# Fitting a nanobody to an SCP domain-containing protein

The surface this nanobody covers is largely helical, with strand and loop residues alongside, and it mixes hydrophobic side chains with acidic ones. It belongs to an SCP domain-containing protein from Cylicocyclus nassatus.

Target sequence: MLLLLMITVFLHTEEAATATCKLDATVVEAVTKSHNELRANVAKRNLSTAIFGDIPGSKTLFKLRYDCANEGLALATIGNKCKHSSIYMDKVGRGENFITYRLAKKPSLSKQKDLFAFAVEDWTDTVEEPLSSDVVYTDTSMEPFANMIYNKTLNFGCSFLFCNETSKVALACVYDNRPKEGEPLYWADSKNNAGCQKPGPCKKVIKGTDVNCDTTYGLCDQDPATTTTTTPQAADTTVSTDDTDE

Starting nanobody: QVQLVETGGGLVQAGGSLRLSCAASGRTISDYHIAWFRQAPGTEREFVALINTDGSTNYADSVKGRFVISRDNDKNMAYLQMNSLKSEDTAIYYCGARAGDKDIPLWLLGLLRYWGQGTQVTVSS

In silico complex, binder last:
């Protein structure tokens, strides 16, 4: 019994780890860029105070990495008629964002990129009330925004479906982690308008030989060339933002 | 949460002119793309004109050269000047808005999130 369970778990994990993306690589690049531009704006304190409140930046927010297993889950949340069919993402601690648009024709690659960019804007626009300066997640109506900027999320994937019968396109993204009500969305640094500038703060959140700061985005990052490590990827909720930059 | 109210509709003879106004409240329109749509009975709502936050404009082919969209951010107003009106222009006219930095592509005008109640324009022959 135990050996059969281990074999089943291995087969599932290996199958998920070897999953290939169905979304075109240029669309993957575009939707990843849209998410990371939003996270850069959070990290650099570059969001509208009228909409979001005077929320602080962060030295410890990571770039999201795209993965094809989450893409497969995103497709599964889209019903065969472009209806949301979320079944258990909250039970497995994953965030999910979903939206539909009316569209008469199947979108070209260029339009797919634009659709994901507008979806990120619309998910961000779920913020109707300013956040408090401690950025504690209390208003679950902004969950789509919270999913995109949550500091414990490191990987995500997206998919779309064009439904000719209903003249709709549905877009969904699935995230490795899910914000918890009553907890901060990220570790704040009110004295910083640049995000990370050095690897030091990033290394206190995720231990690894290739954790660095992407100073263009102001976001922490892991070197993709070393992604074969078995080290856990989740960000810690504990603030490690001492001013001991290296 | 912007609220939009259209005014300036009415009855006009073919060849005449009307100016529609879209008054915004709750937020300043400087951060909003503004568009006019219209709907005749038994038809789908159709695009008329768009003005982006940067002032760039787009028009439906059926109104290009006759209609002019504009905005006055200081007064929190947008306008649709309608000239050389035709009976085919008879419709309820709606203004709509969307916040954001990206210009709205014409193929995805359903992105507008906020709408007014509409104002009737009737063009008599």

At the start, the binder relies mainly on its CDR3 loop, which lies against the target's Leu115 and Phe118 and the nearby Glu121 and Asp122. Residues are numbered sequentially along each chain, not by an antibody convention. Every structure here, like every gain, loss or tie, is computed rather than measured.

## 1. Glycine in place of Lys102

The binder's Lys102, in CDR3, rests against target Ala117, Phe118 and Glu121. With glycine, predicted binding is essentially unchanged, and the starting design remains the running best. Glycine makes no lasting contact and some CDR3 packing is lost, but binder Arg27 gains a salt bridge to target Asp125, which may help compensate.

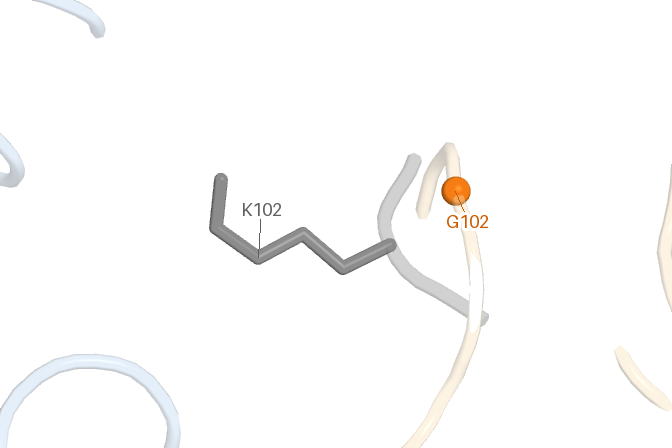
Glycine (orange) replaces Lys102 (gray), with the old binder laid onto the new pose; target residues, blue in close-ups, are too distant to draw here. Dashes in these pictures mark polar contacts in a single prediction; the text goes by what most predictions agree on, which may be fewer bonds.

## 2. Isoleucine in place of Gly100

Gly100 of CDR3 only grazes target Glu121. The isoleucine design underperforms badly in silico. It has no reliable modelled pose, perhaps because the loop needs glycine's small size or backbone freedom.

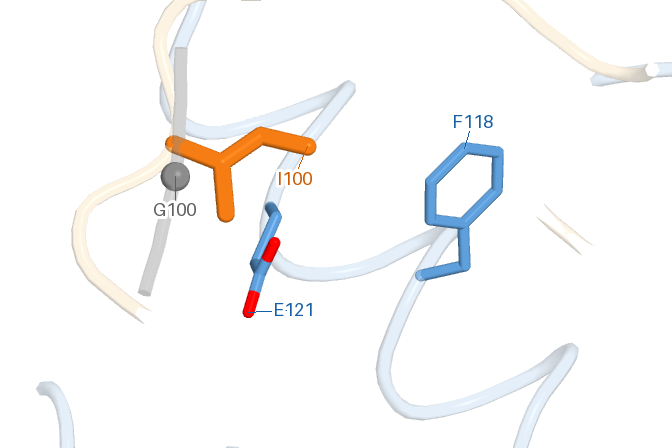
Isoleucine replaces Gly100, shown with target Phe118 and Glu121.

## 3. Threonine in place of Pro105

In CDR3, Pro105 leans on target Phe118. Threonine reduces predicted binding. The binder cannot be placed with confidence; proline's ring may supply both nonpolar contact and a useful backbone restraint.

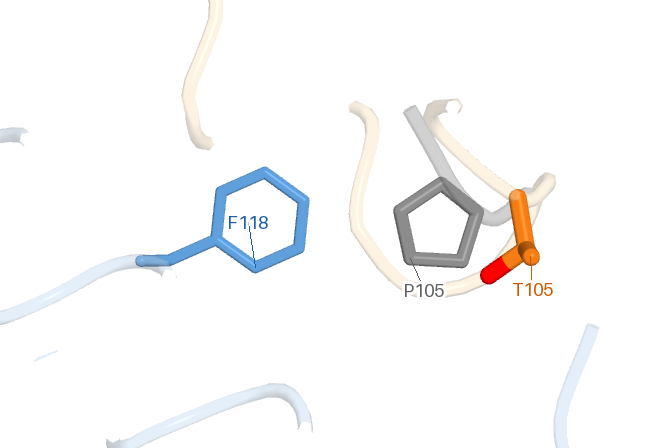
Threonine replaces Pro105, shown with target Phe118.

## 4. Glutamate in place of Asp101

The binder's Asp101, also in CDR3, has only marginal contact with target Glu121. Predicted binding improves, and this design becomes the running best. Glutamate keeps the charge and adds length, yet hardly reaches the target either, so the contacts do not explain the gain.

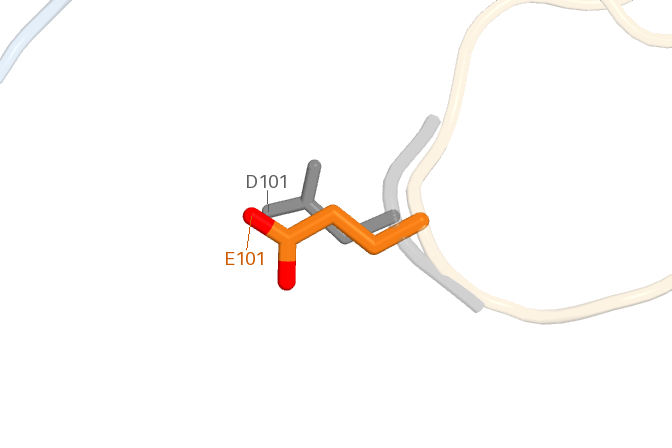
Glutamate replaces Asp101, with no target residue near enough to draw.

## 5. Tyrosine in place of Trp107

Trp107 of CDR3 nestles against target Leu103, Lys111, Asp114 and Leu115. The substitution sharply reduces predicted binding. No dependable pose emerges, possibly because tyrosine's smaller ring cannot cover the same patch.

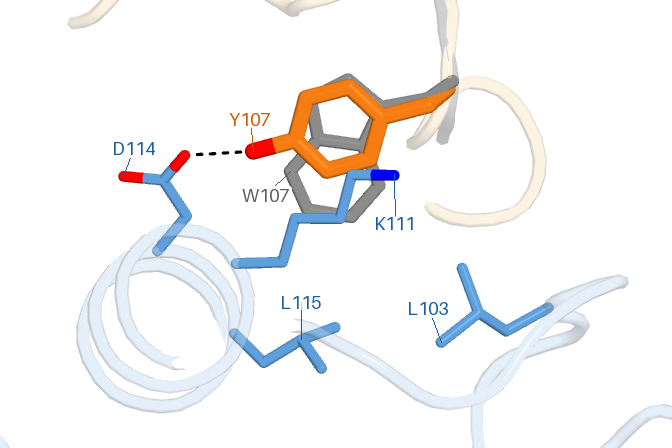
Tyrosine replaces Trp107, shown with target Leu103, Lys111, Asp114 and Leu115.

## 6. Histidine in place of Arg98

Early in CDR3, Arg98 forms salt bridges with target Glu121 and Asp122 and a hydrogen bond to the backbone of target Phe118. The histidine design outperforms the running best in silico and takes its place.

His98 packs against target Phe118 and Glu121 and hydrogen-bonds to the latter. The pose shifts, bringing binder Arg27 into contact with target Ile51 and Val127. A compact ring and the new seating may together outweigh the lost salt bridges.

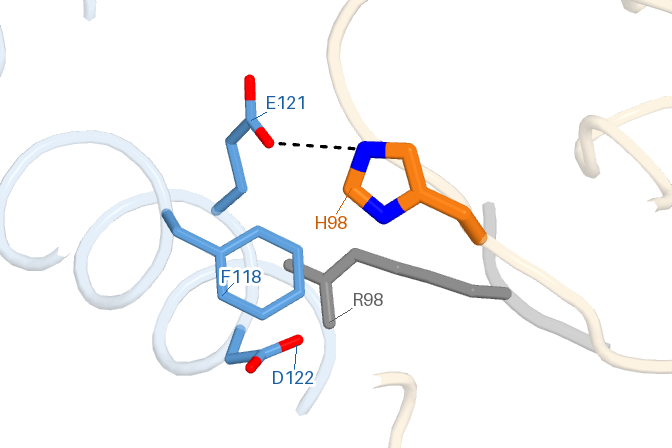
Histidine replaces Arg98, shown with target Phe118, Glu121 and Asp122.

## 7. Tyrosine in place of Trp107, with His98 present

In the shifted pose, binder Trp107 touches target Leu103, Lys111, Asp114 and Leu115, and hydrogen-bonds to that aspartate. Predicted binding is greatly reduced with tyrosine. The new ring keeps the hydrogen bond but loses both leucines, suggesting that tryptophan's hydrophobic reach matters.

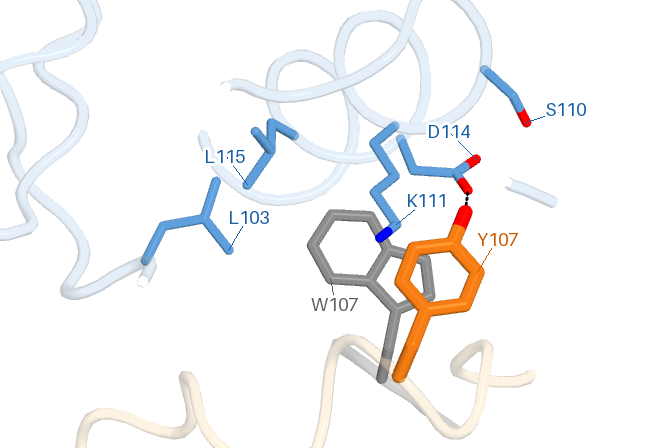
Tyrosine replaces Trp107 among target Leu103, Ser110, Lys111, Asp114 and Leu115.

## 8. Tryptophan in place of Leu112

Leu112 of CDR3 sits against target Phe118. In silico, tryptophan underperforms by a wide margin. The pose is uncertain, and the bulky indole may not fit the space that leucine occupies.

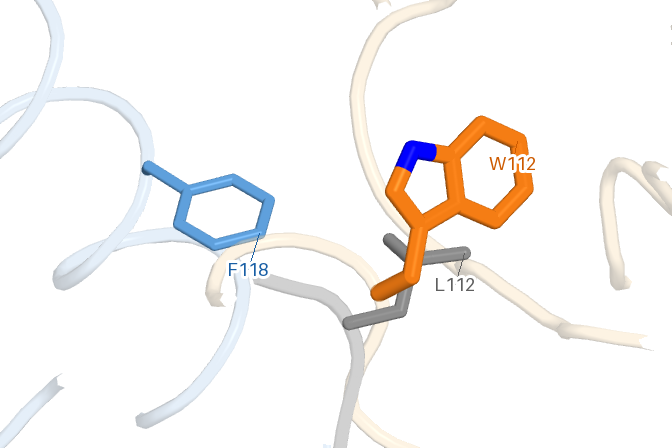
Tryptophan replaces Leu112 near target Phe118, with the variant laid onto the earlier pose.

## 9. Proline in place of Asp103

The binder's Asp103, in CDR3, has no persistent contact with the target. Proline greatly improves predicted binding and joins Glu101 and His98 in the running best.

Pro103 makes no steady contact either. Elsewhere, binder His98 gains a hydrogen bond to target Asp122, while binder Glu101 loses both a backbone hydrogen bond and a like-charge encounter with target Glu121. Proline may stiffen the loop in a favorable shape, and removing a negative charge may suit this acidic surface.

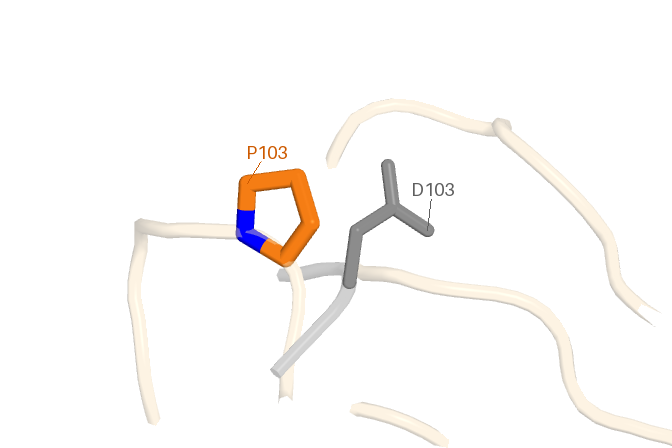
Proline replaces Asp103, with no target residue near enough to draw.

## 10. Methionine in place of Arg113

Arg113 of CDR3 now lies against Ile99, on a target strand. Predicted binding is much reduced with methionine, and no trustworthy pose results. Methionine could offer similar packing, so the missing positive charge may be responsible; in the starting design, this arginine pairs with target Asp122.

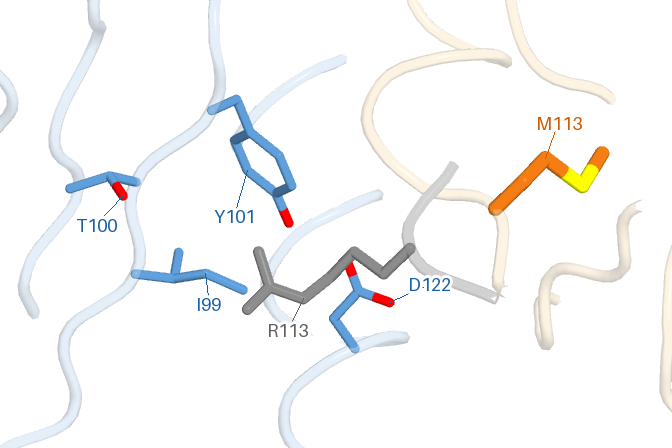
Methionine replaces Arg113 near target Ile99, Thr100, Tyr101 and Asp122, with the variant laid onto the earlier pose.

## 11. Arginine in place of Gly100

Binder Gly100 still just brushes target Glu121. This design heavily underperforms the running best in silico. Arginine packs against that glutamate without a salt bridge, while binder Tyr32 and Ala99 lose their packing on target Asp125. As with isoleucine, added bulk may disturb the loop.

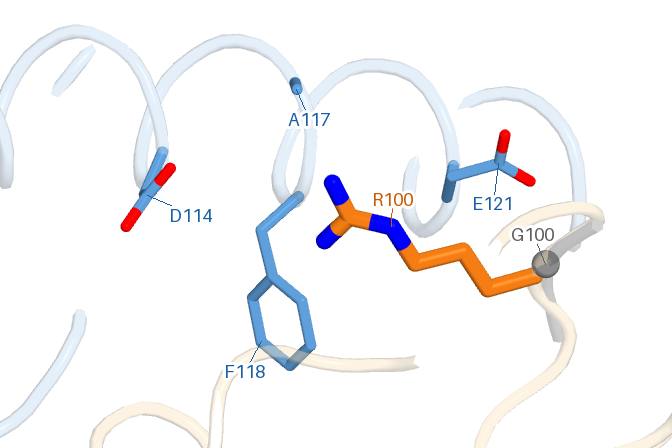
Arginine replaces Gly100, shown with target Asp114, Ala117, Phe118 and Glu121.

## 12. Leucine in place of Tyr114

At the end of CDR3, Tyr114 scarcely reaches target Asp125. Leucine leaves predicted binding about the same and is not carried forward. Its contact is equally faint, suggesting that this side chain contributes little.

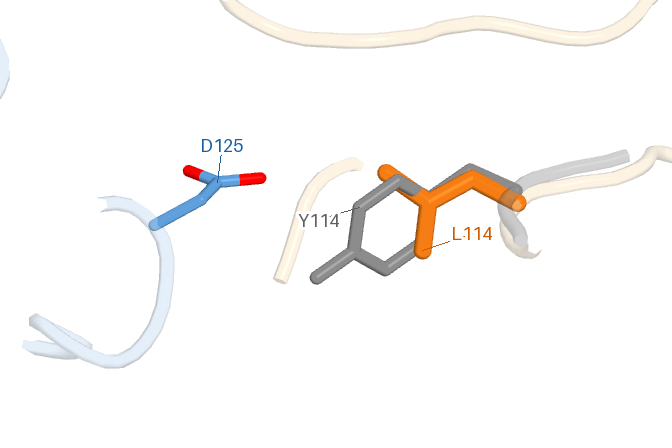
Leucine replaces Tyr114, shown with target Asp125.

## 13. Tyrosine in place of Trp107, with Pro103 present

Binder Trp107 now contacts target Lys111, Asp114 and Leu115, retaining its hydrogen bond to the aspartate. Tyrosine again causes a large reduction in predicted binding. The hydrogen bond survives but contact with target Leu115 does not, which again points to the value of the larger ring.

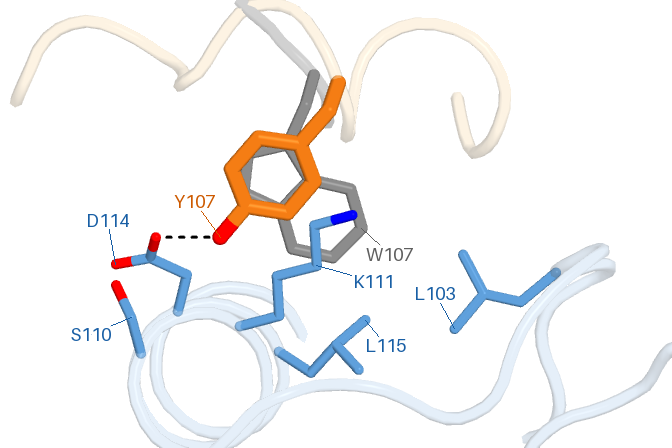
Tyrosine replaces Trp107, shown with target Leu103, Ser110, Lys111, Asp114 and Leu115.

## 14. Serine in place of Leu111

Leu111 of CDR3 touches the target's aromatic Tyr101 and Phe118. The serine design underperforms in silico. Serine reaches only the tyrosine, and binder Leu112 also loses contact with target Phe118. A small polar side chain probably leaves this hydrophobic patch poorly covered.

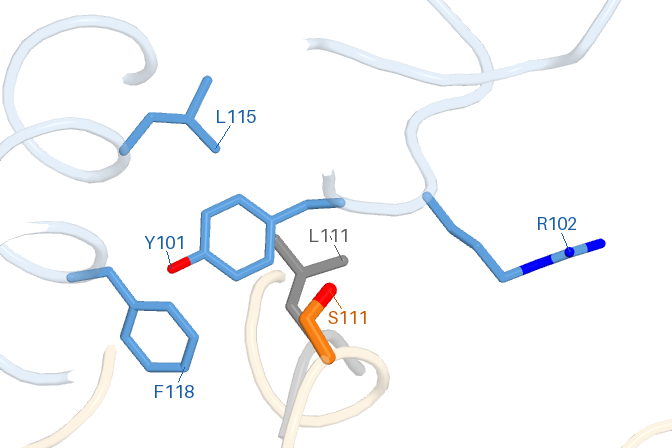
Serine replaces Leu111, shown with target Tyr101, Arg102, Leu115 and Phe118.

## 15. Tyrosine in place of Leu111

The same binder leucine, spanning target Tyr101 and Phe118, now becomes aromatic. Predicted binding is reduced. Tyrosine keeps both partners and adds packing and a hydrogen bond to the backbone at target Arg102. However, binder Leu112 loses target Phe118, binder Arg113 loses target Ile99, and binder His98 loses its hydrogen bond to target Glu121. The ring seems to gain contacts at other residues' expense.

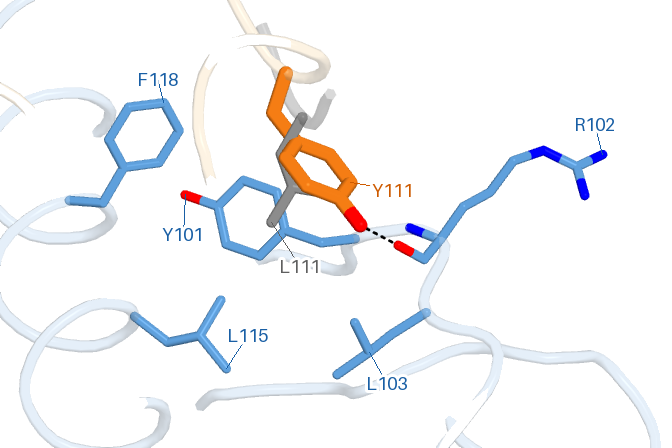
Tyrosine replaces Leu111 among target Tyr101, Arg102, Leu103, Leu115 and Phe118.

## 16. Aspartate in place of Tyr114

Binder Tyr114 makes only glancing contact with target Asp125. With aspartate, predicted binding is roughly unchanged, so the running best stands. The new carboxylate lies near the target's, but any repulsion appears minor, perhaps because water screens it.

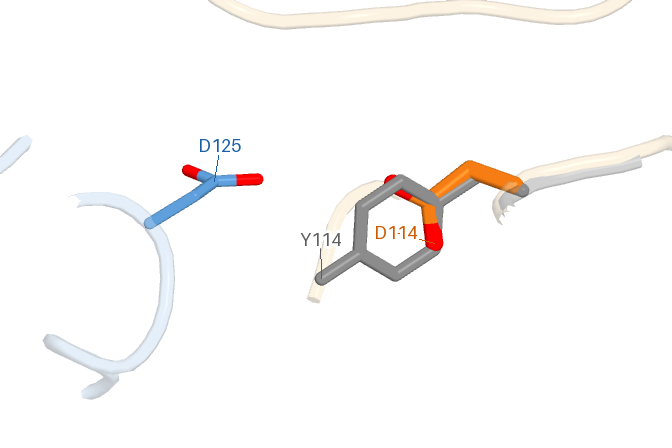
Aspartate replaces Tyr114, shown with target Asp125.

## What this target wants from a binder

The overall best is design 9, which carries Glu101, His98 and Pro103 and far outperforms the starting nanobody in silico. Its interface is predicted with confidence.

Final nanobody: QVQLVETGGGLVQAGGSLRLSCAASGRTISDYHIAWFRQAPGTEREFVALINTDGSTNYADSVKGRFVISRDNDKNMAYLQMNSLKSEDTAIYYCGAHAGEKPIPLWLLGLLRYWGQGTQVTVSS

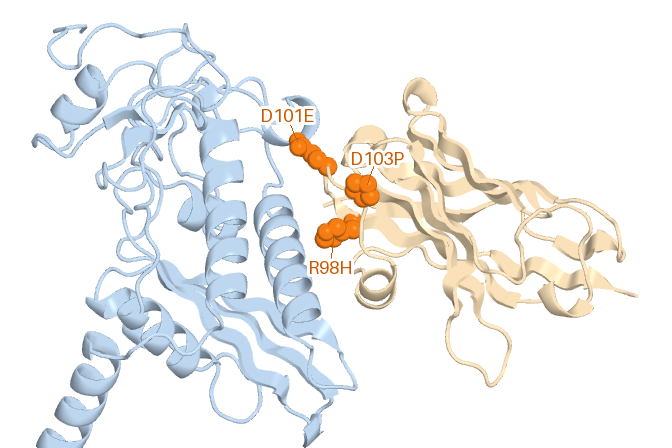
The final complex has the target in pale blue and the binder in pale orange, with the side chains of binder His98, Glu101 and Pro103 as orange spheres.

The predictions favor a closely fitted hydrophobic cover for target Phe118, supplied by binder Ile104, Leu108, Leu111 and Leu112. Leucine fares better than serine or tyrosine at binder position 111, and much better than tryptophan at 112. At binder position 107 they strongly favor tryptophan, which both hydrogen-bonds to target Asp114 and reaches target Leu115; tyrosine falls short in every background tried.

For target Glu121 and Asp122, histidine at binder position 98 is preferred to arginine, so opposite charge alone is a poor guide. Binder Arg113, however, is best kept rather than exchanged for methionine. In CDR1, Arg27 and Tyr32 engage target Asp125, though no substitution tests their importance.

Loop shape also appears to matter. Within the binder, the predictions favor proline at 103 and 105, glutamate over aspartate at 101, and glycine at 100, where bulky side chains should be avoided. Binder positions 102 and 114 tolerate the substitutions tried, with little effect on predicted binding.